The surface this binder covers on a bacterial NusG-like N-terminal domain-containing protein is made largely of strands and loops, with aromatic and aliphatic side chains bordered by arginines. The binder is a 69-residue minibinder with three helices. Every structure and outcome here is computed, and no binding was measured.

Target: MRPSDTHEAARWYVVYTKPAQEDIVEKHLHTANIEVLNPAVRKKRFYKGRLRMIVEKLFPCYVFARFDPERDYRLIKYTRGVRYVIGSRSGTPYTVDESIIESILSRMKDGFIDLSAKELKPGDRLVITDGPMSGFEGVFLCERPKDRVLILLREISCRLEIEKQAVSLTSR

Starting binder: QDFIDDLIEELRKGNPAAVNSAIARLLFLKSALSKTSDPKEKEEIEHDLHQLRKAVLQYFKKQAESSSQ

The two are predicted to dock like this:
């Protein structure tokens, strides 16, 4: 039974967790020898008259897990704090593009995502990646104070001012 | 099990946390759509994307309406 290594069949998937249980799920999955990515961001927030550093999850209610579904799907599905694995209604989990995982990992420093300022030019095509309008496409108009940007949303012909960290240039 | 129906219901209630979760789900579903080759799976993902986008837009409309008060 020597060739029971399924590393070649392991892929990245998205695990949907109960609210605020991302860290608990990560701990349980690590105990089961499942590789997990649970990215957080460190940012400054004005609170009670002072600027404070806060830590937030990049994807609230989600963690990424690398596993072979044939071996570990049921283990993960029934782990405490897990609601389900993102997938089809027939139970086939959707894989995550490796490039997304690599992009997250490349931006991490000391366990946190780096939110360095982006250089944007008027007319750049963007997609919203954070906040209520994530997934919507738009065009960059200009920067605004406090690390915000003004964009024109294509789908609804509406101007929107959002945090600069909440947009990405369209990779194509 | 109705995976996105819970999110849509919470969006109708105006829960801001559900909006963030719905938006993350849209990202993951778009990623899955680009990788799937199964036509039935493509249709399922496209349907879910459509329903969830619609619910998010409705949430945004409600928020704008409330803020005008």

Each design mutates the working design, the best one so far. Mutations always refer to the binder.

A24D replaces a helix 2 alanine that rests against the target's Tyr62. When it is applied, contact with the target should weaken sharply. The model finds no reliable placement for the binder, probably because a carboxylate is costly to bury against an aromatic ring.

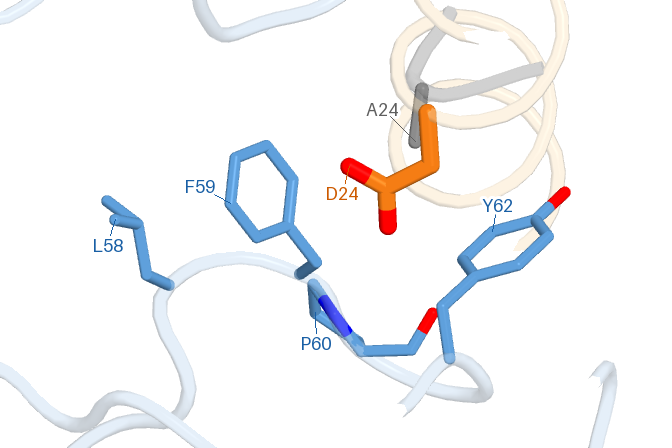
A24D laid onto the earlier pose near target Phe59, Pro60 and Tyr62, with the old side chain gray, the new one orange and the target's residues blue. These views use one predicted model apiece and draw its polar contacts as dashes; the description keeps to bonds found in a majority of the models.

R25Y changes a helix 2 arginine that hydrogen-bonds to the target's Tyr62 and Tyr84 and lies against Tyr84 and Ile86. It is likely a major setback. The predicted binding mode becomes uncertain, and a rigid phenol presumably cannot match arginine's reach and multiple hydrogen-bond donors.

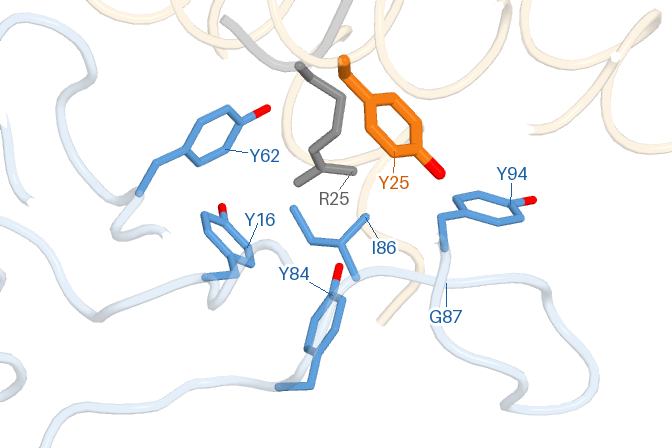
R25Y with target Tyr62, Tyr84 and Ile86.

L29G removes a helix 2 side chain that touches the target's Tyr94. Relative to the working design, it seems to strongly disfavor complex formation. No dependable complex emerges. Glycine offers the ring no side chain and may also loosen the helix.

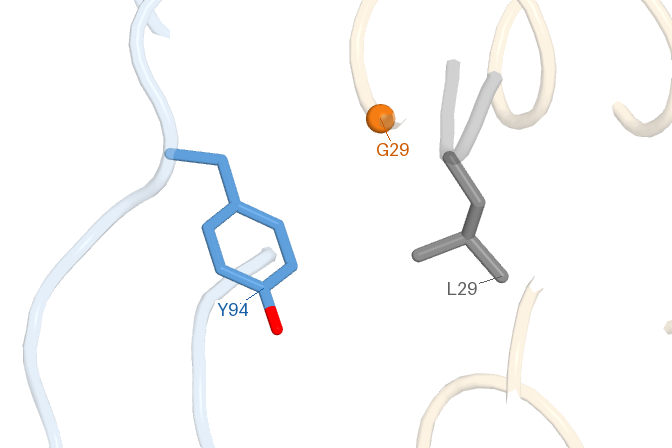
L29G beside target Tyr94.

F3I/S21R/R25A/R53G alters all three helices. The binder's Phe3 contacts target Tyr84, Ser21 makes a backbone hydrogen bond with Tyr62, Arg25 bonds to both tyrosines, and Arg53 has no steady partner. Together, these mutations give a predicted affinity that is severely compromised. The binder's position is unresolved. Losing Arg25 is a plausible cause, but no mutation is isolated.

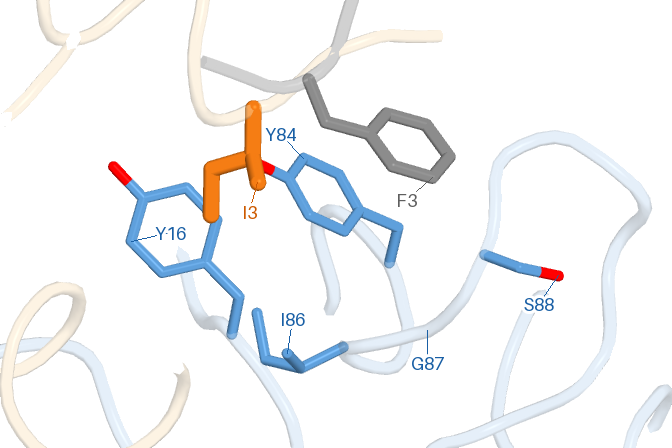
F3I laid onto the earlier pose, with target Tyr84 and Ile86.

F3Y/S31V/E41R/R53Y again changes Phe3 and Arg53, along with Ser31, which grazes target Asp97 and Ile100, and Glu41, which lies on Tyr94. This variant is predicted to bind far less strongly than the working design. It has no trustworthy pose, so contacts cannot tell us which change is responsible.

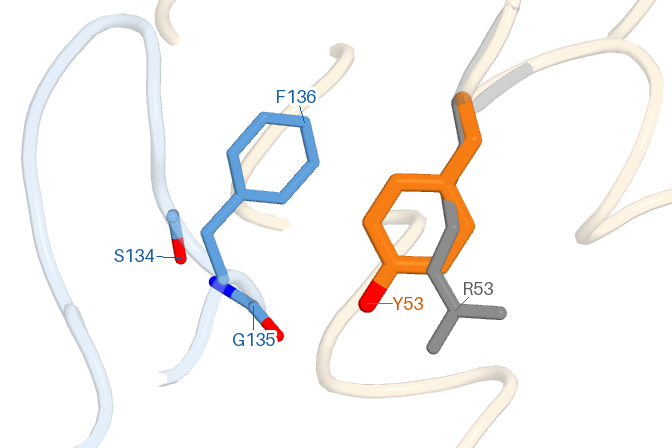
R53Y laid onto the earlier pose, with target Ser134, Gly135 and Phe136.

In Q1E/I23A/K30L/E41Q, the outgoing Gln1 brushes target Arg89, Ile23 sits against Pro132, Met133 and Ser134, Lys30 has no steady contact, and Glu41 rests on Tyr94. If tested, it should come out ahead, and it becomes the working design. The pose shifts: Ala23 now meets target Pro122, Leu30 lies along Arg159, and Gln41 keeps Tyr94, while Glu1 has no steady partner. The binder's Leu27 also gains target Cys142, and its Arg53 gains Leu152, though it comes near the like charge of Arg159. A smaller residue at 23 and a nonpolar one at 30 may let helix 2 settle differently, but the credit belongs to the whole set.

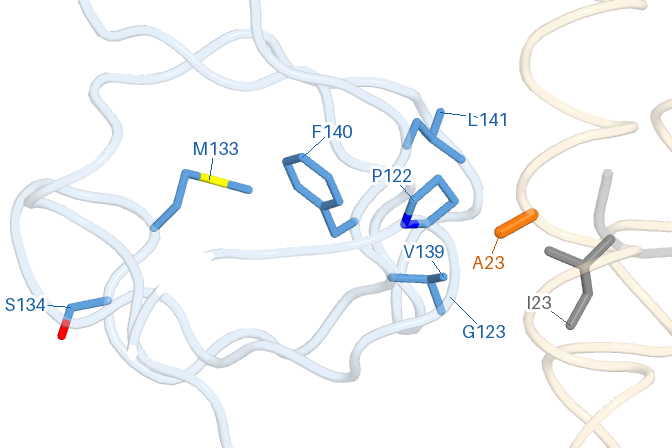
I23A with target Pro122, Met133 and Ser134.

A23L enlarges the alanine now touching target Pro122. With this mutation, contact with the target should weaken greatly. The pose moves again, leaving Leu23 without a steady partner, while the binder's Leu57 loses target Arg154 and its Phe60 loses Arg125. This arrangement seems to lack room for a large residue at 23, although isoleucine fitted the starting pose.

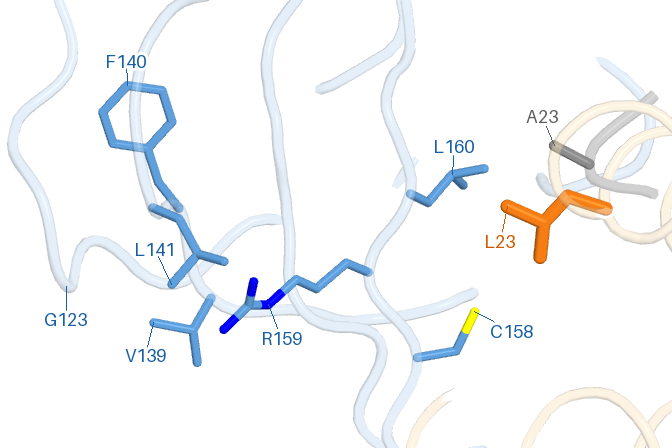
A23L with target Gly123, Val139, Phe140 and Leu141.

R25M/E44W replaces the arginine bonded to target Tyr62 and Tyr84, and a helix 3 glutamate that touches Ser88 and holds Arg89 by both a salt bridge and a hydrogen bond to its backbone. The pair is likely a serious setback. The model cannot place the binder with confidence. Neither replacement can reproduce those polar interactions, so either could be responsible.

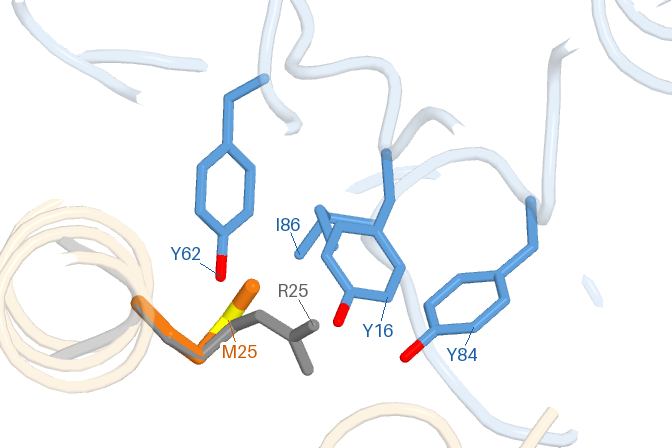
R25M laid onto the earlier pose, with target Tyr62, Tyr84 and Ile86.

D6E/N20D lengthens a helix 1 aspartate paired with target Arg83 and puts a charge on Asn20, which lightly contacts Pro60 and the Lys121 to Gly123 stretch. Relative to the working design, it seems to disfavor complex formation. Glu6 keeps the salt bridge and Asp20 rests on target Pro60, but the binder's Ala23, Leu27 and Phe60 lose Pro122, Cys142 and Val139, respectively. A carboxylate beside proline may unsettle this side of the interface, though N20D is not tried alone.

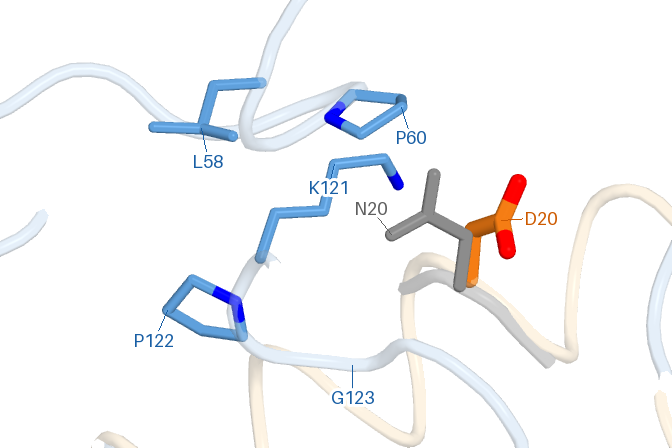
N20D with target Pro60, Lys121, Pro122 and Gly123.

S21R, by itself this time, changes the helix 2 serine that makes a backbone hydrogen bond with target Tyr62. Introduced into the binder, it gives an improved predicted affinity and joins the working design. Arg21 keeps that bond, lies against the target's Tyr16, Cys61 and Tyr62, and hydrogen-bonds to Tyr16. These gains apparently outweigh the nearby positive charge of target Arg83. Its earlier appearance in a losing design shows how companions, or a different background, can mask a useful mutation.

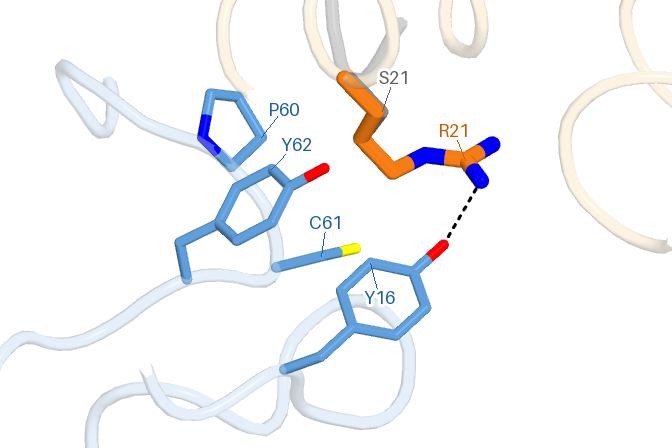
S21R with target Tyr16, Cys61 and Tyr62.

D48Y/L57F places aromatic rings on helix 3, where Asp48 forms a salt bridge with target Arg89 and Leu57 touches Arg154 and Ser157. The variant is expected to bind much less strongly than the working design. No convincing pose remains. The lost charge pair, the added bulk or both could explain this.

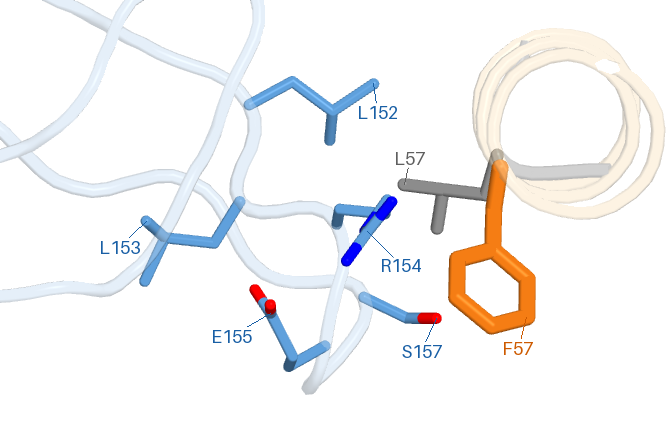
L57F laid onto the earlier pose, with target Leu152, Arg154 and Ser157.

D48E lengthens that same partner of target Arg89 by one methylene. If tested, it should fall far behind the working design. The complex is no longer predicted reliably even though the charge is kept, which suggests that this salt bridge depends on aspartate's shorter reach.

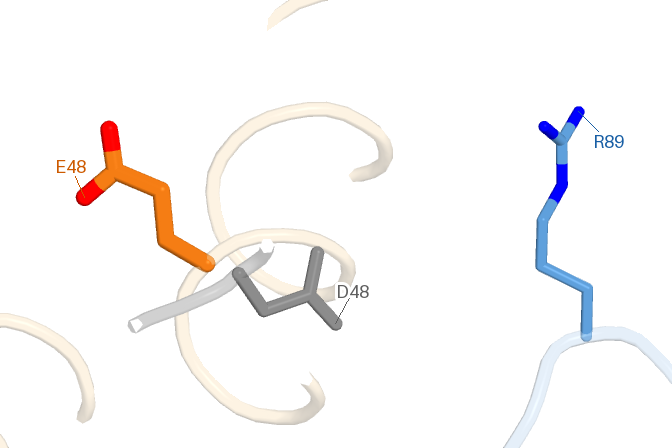
D48E beside target Arg89.

E1A/E10T removes two acids from the binder: Glu1, which just skims target Tyr84, and Glu10 in helix 1, which has no steady contact. When both are applied, contact with the target should weaken markedly. The binder's placement becomes uncertain, a result these sparse contacts do not explain.

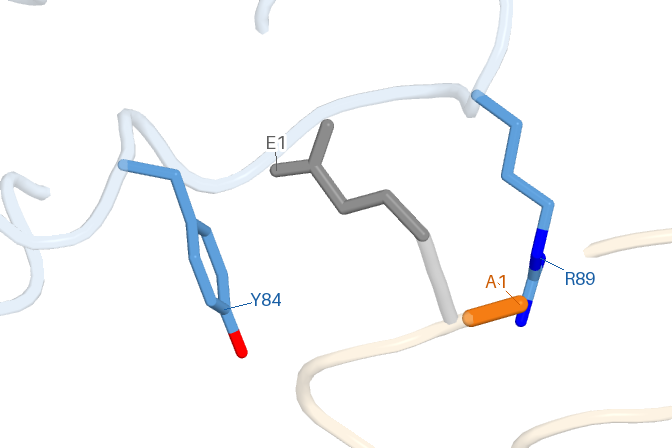
E1A laid onto the earlier pose, with target Tyr84 and Arg89.

F28M/K61D changes a helix 2 phenylalanine nestled among the target's Val14, Phe59, Tyr62 and Phe64, and a helix 3 lysine with no steady partner. It is likely a large setback. No well-defined complex results. Flexible methionine may fill this aromatic pocket poorly, but K61D could also contribute.

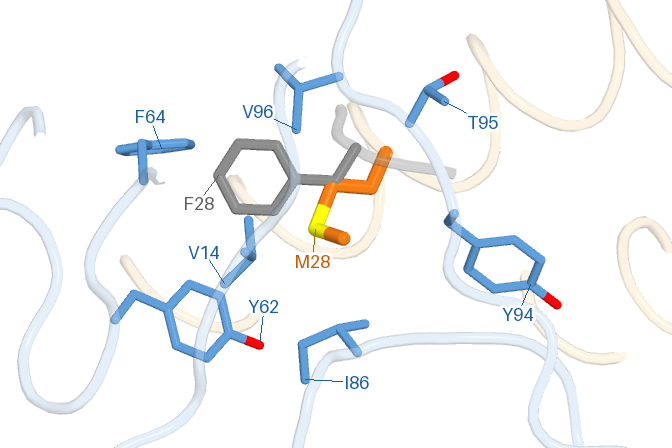
F28M with target Val14, Tyr62 and Phe64.

D6E/L29Y revisits the aspartate paired with target Arg83 and the leucine on Tyr94. Relative to the working design, it seems to favor complex formation, and both mutations are kept. Glu6 retains the salt bridge and adds a hydrogen bond to target Tyr16, while Tyr29 spans Ile86 and Tyr94. A longer acid and a broader ring may each help. Since D6E also appeared in a losing pair, its own effect remains unsettled.

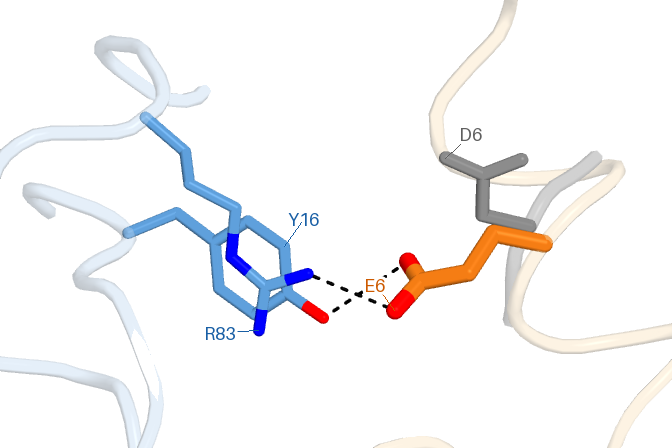
D6E with target Tyr16 and Arg83.

This design is the best overall. It carries Q1E/D6E/S21R/I23A/L29Y/K30L/E41Q, has a confidently modelled interface, and is predicted to bind far better than the starting binder.

Final binder: EDFIDELIEELRKGNPAAVNRAAARLLFYLSALSKTSDPKQKEEIEHDLHQLRKAVLQYFKKQAESSSQ

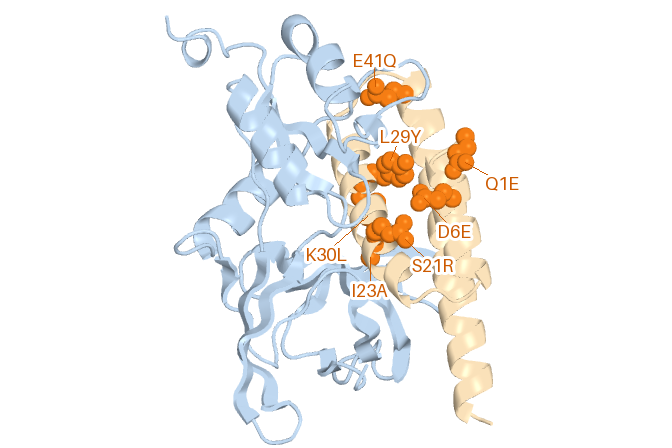
The whole final complex, with the target pale blue, the binder pale orange and the side chains that differ from the start as orange spheres.

The predictions favor a binder whose helix 2 covers the target's aromatic residues. They support arginine at binder position 21 for target Tyr16 and Tyr62, alanine at 24 against Tyr62, and arginine at 25 for Tyr62 and Tyr84. Position 29 appears to need a substantial side chain on Tyr94, and 23 a small one by Pro122 in the final pose. With evidence only from combined mutations, they also favor phenylalanine at 28 in the aromatic pocket, tyrosine at 29 and leucine at 30.

Around this core, the modelled complex pairs acids with the target's arginines: binder position 6 with Arg83, and Glu44 and Asp48 with Arg89. The changes to avoid are a negative charge at 24, replacing Arg25, glycine at 29, leucine at 23, and even the modest lengthening of Asp48 to glutamate.